# Designing a minibinder for a Peptidase A2 domain-containing protein

The target is a Peptidase A2 domain-containing protein from Sphingomonadaceae.

Target sequence: MSEINWSHDGRRITLPVRILRADNPFDLTFLDAVALVDTGATVSGIDQSIAEKLGLESLGKRPLQSAQGLGHTERYMFRIGLMPDGSDQASLPFIFDACYGFSLTGSEHFTALIGMDILRQCDFAIDRQSRCRLVFG

Starting binder sequence: SDERRKRYLKKLEVLLKGLEKLISKGKVSEEILEMEKAAKVYIKALENEEYARAINYKTLERMFKMMKEYIKKEMQ

Here is the predicted structure of the unmutated complex.
Amino acid sequence: MSEINWSHDGRRITLPVRILRADNPFDLTFLDAVALVDTGATVSGIDQSIAEKLGLESLGKRPLQSAQGLGHTERYMFRIGLMPDGSDQASLPFIFDACYGFSLTGSEHFTALIGMDILRQCDFAIDRQSRCRLVFG
Amino acid sequence: SDERRKRYLKKLEVLLKGLEKLISKGKVSEEILEMEKAAKVYIKALENEEYARAINYKTLERMFKMMKEYIKKEMQ
Repeated sequence: MSEINWSHDGRRITLPVRILRADNPFDLTFLDAVALVDTGATVSGIDQSIAEKLGLESLGKRPLQSAQGLGHTERYMFRIGLMPDGSDQASLPFIFDACYGFSLTGSEHFTALIGMDILRQCDFAIDRQSRCRLVFG
Repeated sequence: SDERRKRYLKKLEVLLKGLEKLISKGKVSEEILEMEKAAKVYIKALENEEYARAINYKTLERMFKMMKEYIKKEMQ
């Protein structure tokens, strides 16, 4: 069992993650990213630039429901790795199974998104002192 | 927990030896070299109790299955 404990800024819940290619479990190539924790998202996502840098192949466009109707976004298969408390640069992340995720337009605050596809595998809590706890494994 | 780590470390070391035997016989490909590289990274992580806490053992089991099948096929 692994966990991450941190504080949010009162605006967004974000944490550092590693994004890995999905096609080969022996492929440990990764890029660092900051992920928004989003219980309102059914699936996880990554910025288009991350998909390009990792050389991910687009799986086509999929419908994305919005307040203004049906839209489309590029889809990719990728893995997300989490770095538990006590990890350092030499540590392997806890690598979740591959996501069928979407591309997003990132911001200065995040370039990845953790959706319910990952969060349903975790215990996730926030409290009145802006503390976050994520438990997995 | 520590018993699980040590068991997986032993299993992975055996499989790495199998891969290295194939390589010594000239059976070299991009695939086997990638497997060998990843196996060495996981072995190093498993040797340190703190680093091993992050390992997703479900993923490691899948890697074991793939390595065993590769070695069995190439040893024929």

Every structure and outcome here is a computed prediction, with nothing measured in a lab.

## Variant 1

Problem: Does mutating binder Ala38 to Leu leave predicted binding unchanged?

Solution: No, predicted binding drops sharply. Ala38, in the second helix, rests against target Phe26, and with leucine the complex can no longer be modelled reliably. Leucine may be too bulky for this close fit. The starting sequence remains the working design.

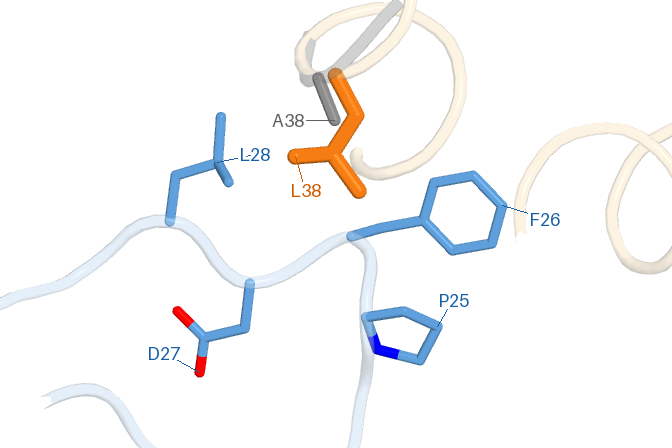
Ala38 to Leu, overlaid on the earlier pose, with the old side chain gray, the new one orange and target Pro25, Phe26, Asp27 and Leu28 blue. Here and below, any dashes link polar atoms that lie close in one sampled model; a bond that most other predictions lack is treated as absent in the text.

## Variant 2

Problem: With Arg53 to Asn and Asn56 to Trp, is the binder predicted to be stronger than the working design?

Solution: No, the two are predicted to be about equivalent. Binder position 53 trades a backbone hydrogen bond to target Ser2 for packing on Phe94. Loop position 56 leaves target Phe94 and the Ile95 backbone to lie against Leu92 and hydrogen-bond to the Pro93 backbone. The binder shifts, and its Ala54 loses hold of target Pro84 and Phe94. Gains and losses seem to cancel, and neither mutation is kept.

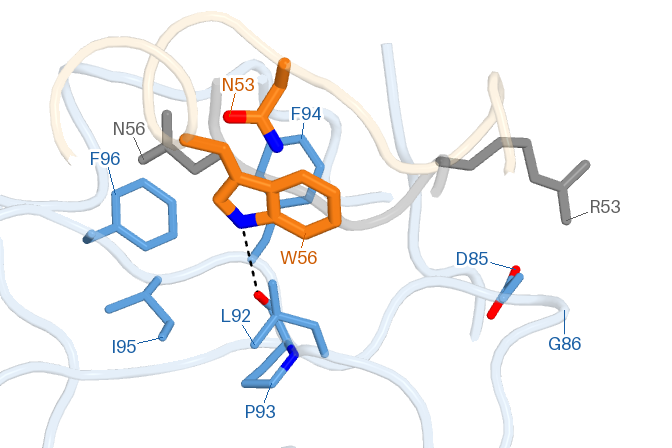
Arg53 to Asn and Asn56 to Trp, with target residues including Leu92, Pro93, Phe94 and Ile95.

## Variant 3

Problem: Is binder Arg62 to Leu predicted to strengthen or weaken binding?

Solution: Neither; predicted binding stays about the same. This fourth-helix position gives up a salt bridge with target Asp97 and settles against Pro25. The nonpolar contact may make up for the lost charge pair. Arg62 stays.

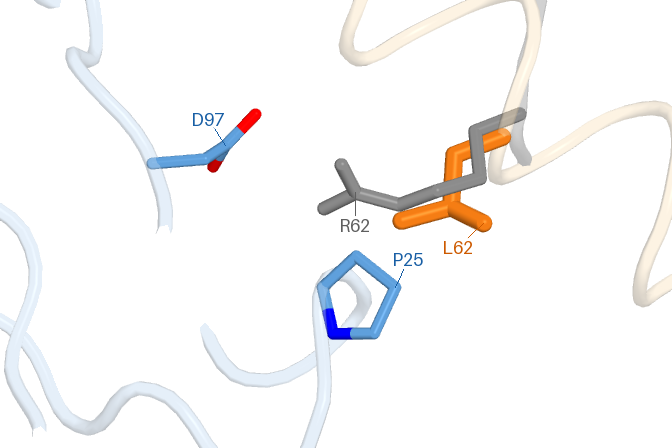
Arg62 to Leu, with target Pro25 and Asp97.

## Variant 4

Problem: True or false: a binder with Met35 to Leu and Thr59 to Ile would outperform the working design.

Solution: False, it is predicted to do far worse, with no dependable binding pose. Binder Met35 lies against target Phe26, while Thr59 only grazes target Ile95. Branched leucine may fit the ring less well than flexible methionine, or isoleucine may crowd its surroundings. The effects cannot be separated, and both mutations are dropped.

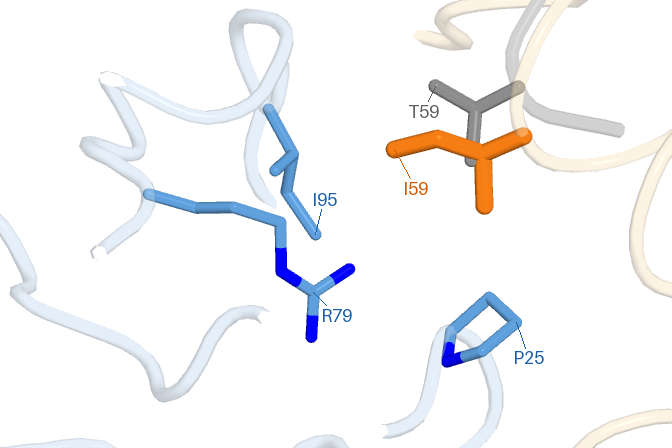
Thr59 to Ile, with target Pro25, Arg79 and Ile95.

## Variant 5

Problem: Pick the right word for predicted binding after binder Lys58 to His: stronger or weaker?

Solution: Neither; the prediction is about equal. Lys58, in the fourth helix, forms a salt bridge with target Asp97, whereas histidine finds no lasting partner. Elsewhere, binder Thr59 gains a hydrogen bond to the target's Ile95 backbone, and binder Glu34 loses its bond to target Asn24. The mutation is not kept.

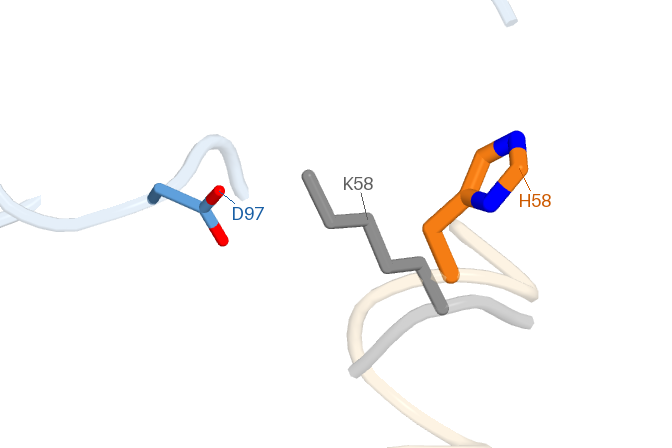
Lys58 to His, with target Asp97.

## Variant 6

Problem: If we mutate binder Lys58 to Asp, should we expect an improvement?

Solution: No, expect no meaningful change. The salt bridge with target Asp97 disappears, and nothing replaces it. Since even charge reversal is tolerated, this bridge probably contributes little, as is common for charge pairs exposed to water. Lys58 stays.

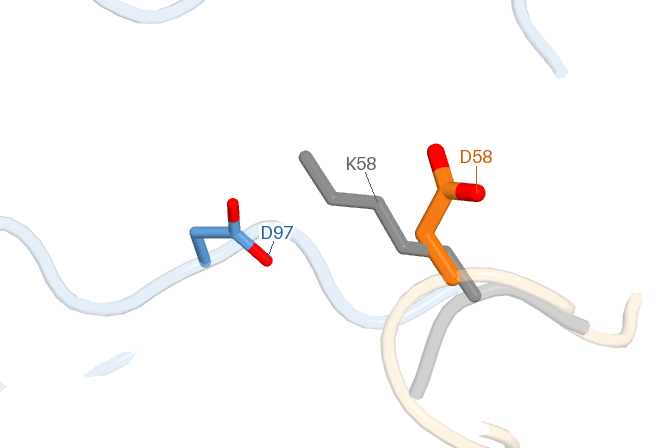
Lys58 to Asp, with target Asp97.

## Variant 7

Problem: Does mutating binder Ala54 to Gly leave predicted binding unchanged?

Solution: No, predicted binding goes up. This third-helix residue keeps its backbone-to-backbone hydrogen bond with target Phe94 but stops touching Pro84. Glycine might let the backbones settle together more easily, though the contacts alone do not explain the gain. This variant becomes the working design.

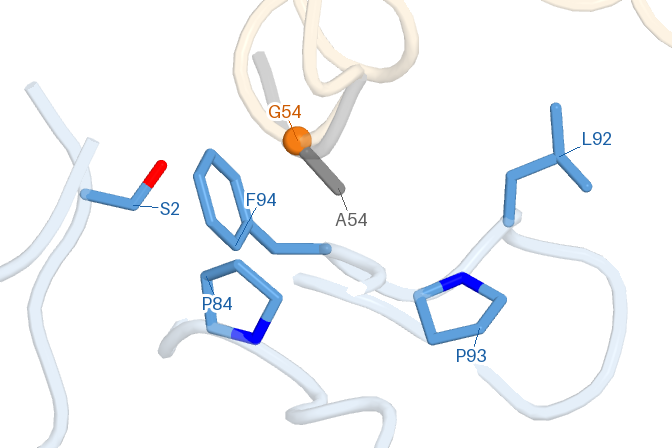
Ala54 to Gly, with target residues including Pro84 and Phe94.

## Variant 8

Problem: With Ala45 to Gly, Arg53 to Met and Arg62 to Lys, is the binder predicted to be stronger than the working design?

Solution: No, it is predicted to be weaker. Binder position 45 loses its light touch on target Leu92, and position 62 loses both Pro25 and Asp97. Met53 preserves the backbone hydrogen bond to target Ser2, and binder Ile55 newly meets target Leu92. The losses at 45 and 62 are plausible causes, but neither is isolated. All three mutations are dropped.

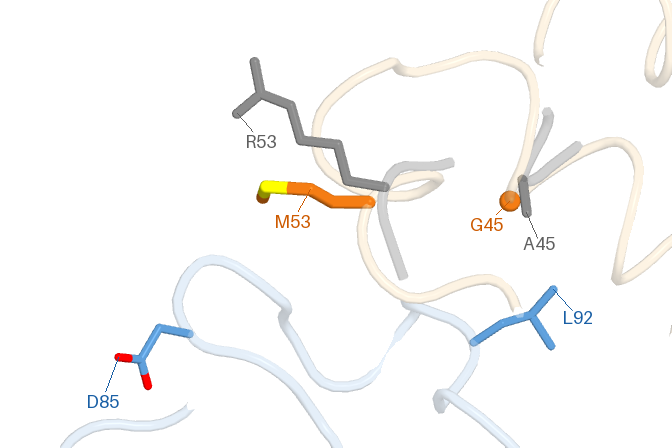
Ala45 to Gly and Arg53 to Met, with target Asp85 and Leu92.

## Variant 9

Problem: Is binder Glu34 to Gln predicted to strengthen or weaken binding?

Solution: It is predicted to strengthen it. Glu34, in the second helix, hydrogen-bonds to target Asn24 and touches Phe26, but holds a negative charge near Asp27. Neutral glutamine keeps both contacts and also rests against Asp27, so relief of repulsion is the likely benefit. Gln34 joins the working design.

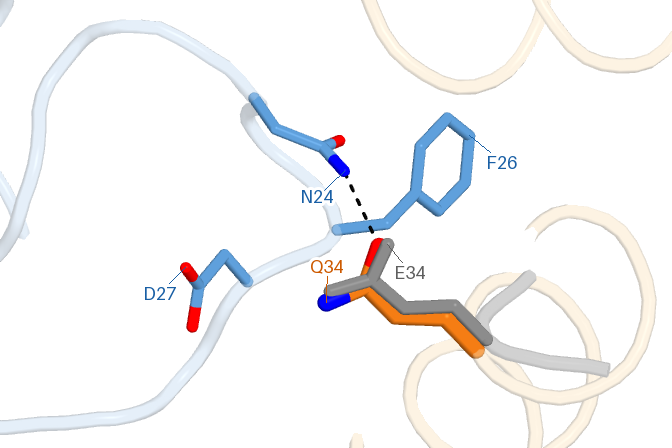
Glu34 to Gln, with target Asn24, Phe26 and Asp27.

## Variant 10

Problem: True or false: a binder with Gln34 to His and Met63 to Val would outperform the working design.

Solution: False, it is predicted to fall far short, and its placement becomes uncertain. Binder Gln34 contacts target Asn24, Phe26 and Asp27, while Met63, in the fourth helix, covers target Pro25 and Phe26. Histidine may miss the hydrogen bond to Asn24, or valine may be too short to reach the loop. Neither is kept.

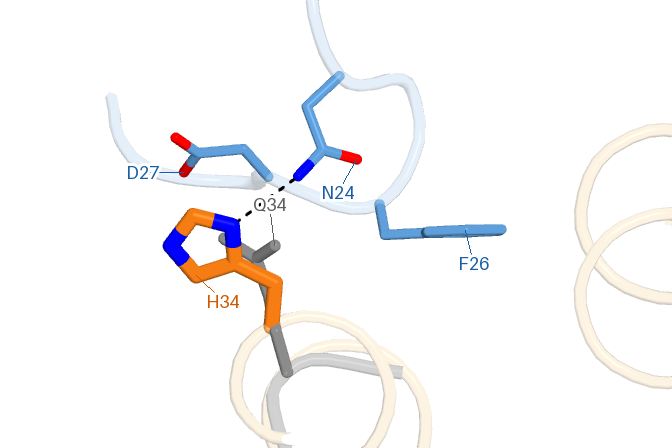
Gln34 to His, with target Asn24, Phe26 and Asp27.

## Variant 11

Problem: Pick the right word for predicted binding after binder Met63 to Phe: stronger or weaker?

Solution: Much weaker, by prediction. The fit of Met63 against target Pro25 and Phe26 gives way to no reliable pose. Alongside the valine variant, this suggests that being hydrophobic is not enough here, and that methionine's length and flexibility matter. Met63 stays.

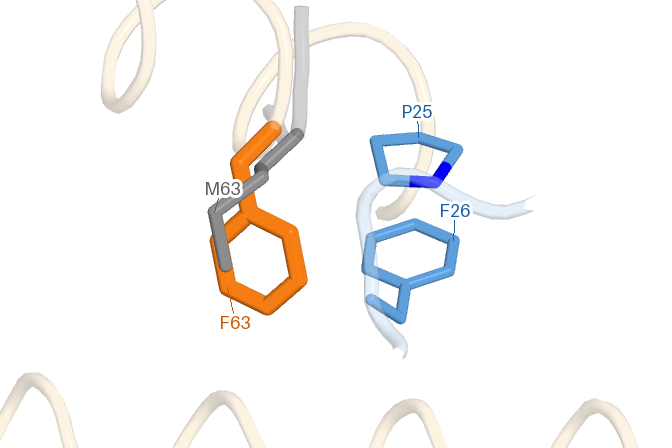
Met63 to Phe, with target Pro25 and Phe26.

## Variant 12

Problem: If we introduce Met35 to Asn, Tyr51 to Phe and Lys58 to Phe into the binder, should we expect an improvement?

Solution: No, expect a steep decline, with no convincing complex. In the working design, Tyr51 only brushes target Asp88 and Ser91, and Lys58 scarcely reaches Asp97. Binder Met35 packs against target Phe26, so putting a short polar residue there is the leading suspect, though it is not tested alone. All three mutations are dropped.

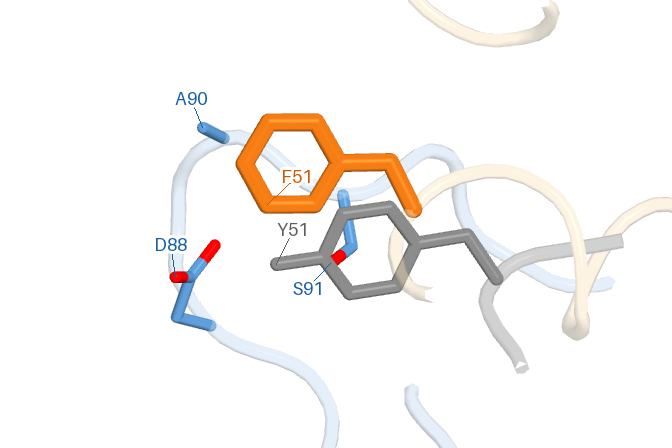
Tyr51 to Phe, with target Asp88, Ala90 and Ser91.

## Variant 13

Problem: Does mutating binder Gly54 to Ala leave predicted binding unchanged?

Solution: Yes, predicted binding is essentially unchanged. Alanine regains the contact with target Pro84 and keeps the backbone hydrogen bond to Phe94. Glycine's earlier advantage does not reappear with Gln34 present, so it may be modest or depend on context. Gly54 stays.

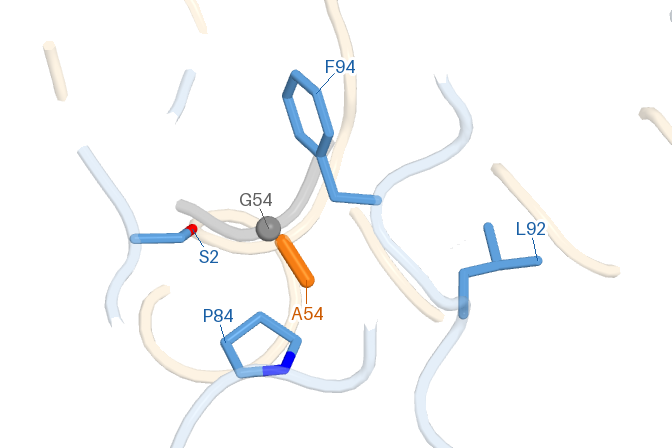
Gly54 to Ala, with target residues including Pro84 and Phe94.

## Variant 14

Problem: With Gln34 to Glu, Met35 to Phe and Ala38 to Glu, is the binder predicted to be stronger than the working design?

Solution: No, it is predicted to be far weaker, with no trustworthy pose. All three binder positions touch target Phe26. The mutations restore a negative charge near target Asp27, put a rigid ring at 35, and add a charge where Ala38 meets hydrophobic Phe26 and Leu28. Any of these could contribute, and none is kept.

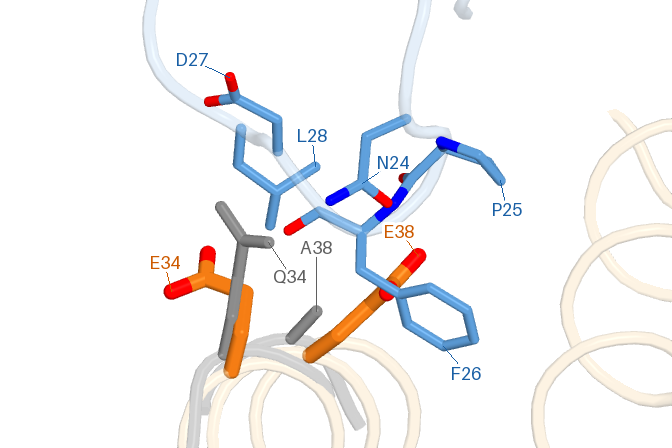
Gln34 to Glu and Ala38 to Glu, overlaid on the earlier pose, with target Asn24 through Leu28.

## Variant 15

Problem: Are binder Tyr42 to Leu and Thr59 to Val together predicted to strengthen or weaken binding?

Solution: They are predicted to weaken it greatly, leaving the pose unresolved. Binder Tyr42, in the second helix, spans target Leu28 and Leu92, which leucine may be too small to do. Thr59 has only slight contact with target Ile95, yet both variants that make it nonpolar fare badly, so its hydroxyl could also matter. Both mutations are dropped.

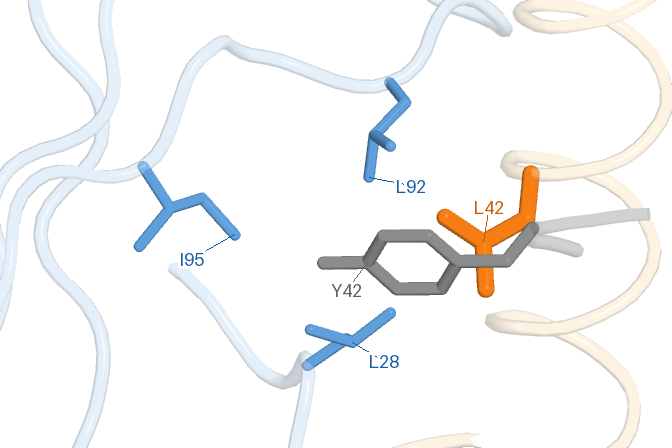
Tyr42 to Leu, with target Leu28, Leu92 and Ile95.

## Variant 16

Problem: True or false: a binder with Ala38 to Thr and Glu61 to Asp would outperform the working design.

Solution: True, it is predicted to outperform it. Binder Thr38 keeps the packing on target Phe26 and Leu28 and adds a hydrogen bond to the Phe26 backbone. The gain comes despite binder Gln34, Tyr42 and Ala45 losing touch with target Asp27, Leu28 and Leu92, respectively. Position 61 has no lasting target contact in either form, so compact, hydrogen-bonding threonine is the likelier cause. Both mutations enter the working design.

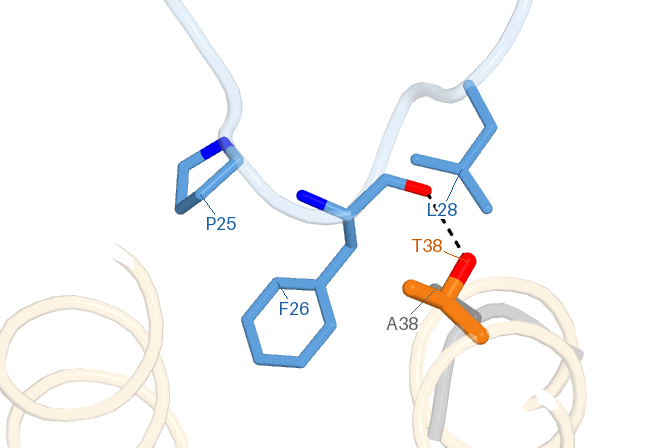
Ala38 to Thr, with target Pro25, Phe26 and Leu28.

## Variant 17

Problem: Pick the right word for predicted binding after binder Lys11 to Arg, Ala45 to Ile and Lys72 to Ala: stronger or weaker?

Solution: Stronger, by prediction. Ala45 no longer reaches the target, but the larger Ile45 lies against target Ser91 and Leu92. Binder Val41 also gains contact with Leu92, and binder Tyr51 packs against and hydrogen-bonds to target Asp88. Positions 11 and 72 make no persistent target contact before or after. Isoleucine filling a gap is the probable explanation, though it is not isolated. All three mutations are kept.

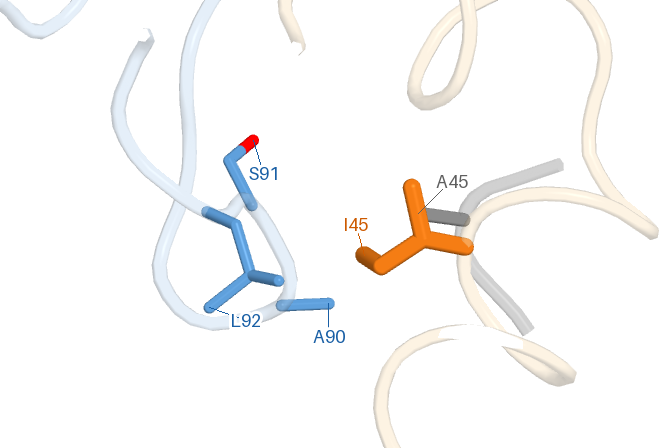
Ala45 to Ile, with target Ala90, Ser91 and Leu92.

## The final design

Variant 17 is the best overall, with a confidently modelled interface and far better predicted binding than the start. It carries Lys11 to Arg, Glu34 to Gln, Ala38 to Thr, Ala45 to Ile, Ala54 to Gly, Glu61 to Asp and Lys72 to Ala.

Final binder sequence: SDERRKRYLKRLEVLLKGLEKLISKGKVSEEILQMEKTAKVYIKILENEEYARGINYKTLDRMFKMMKEYIAKEMQ

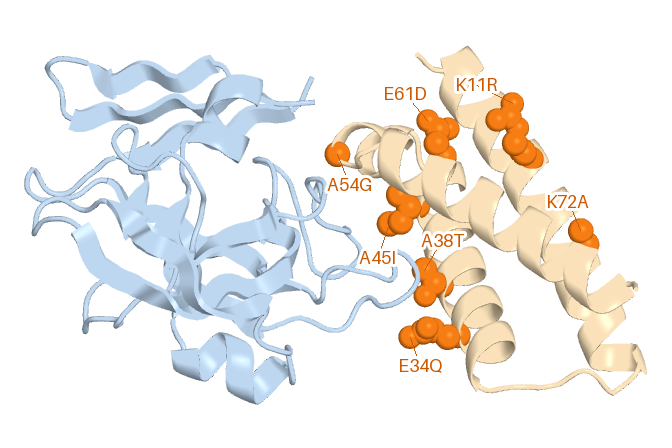
The whole final complex, with the target pale blue, the binder pale orange and side chains that differ from the start as orange spheres.

## What this target wants from a binder

The predictions favor a close, mostly nonpolar fit around the target's Pro25 and Phe26 loop, supplied by binder Met35, Met63, Met66 and Met67. Beside them, they favor neutral Gln34 bonding to target Asn24 and compact Thr38 bonding to the Phe26 backbone.

They also favor hydrophobic cover for target Leu28 and Leu92 from binder Val41, Tyr42 and Ile45, with Tyr51 reaching target Asp88. Binder Arg53, Gly54 and Asn56 hydrogen-bond to target Ser2, Phe94 and Ile95 through backbone atoms on one or both sides, and either glycine or alanine suits position 54. Salt bridges to target Asp97 appear dispensable.

The predictions argue against leucine at binder position 38, phenylalanine at 63 and negative charge near target Asp27. Replacing binder Met35, Tyr42 or Thr59 also looks risky, although that evidence comes only from combined mutations.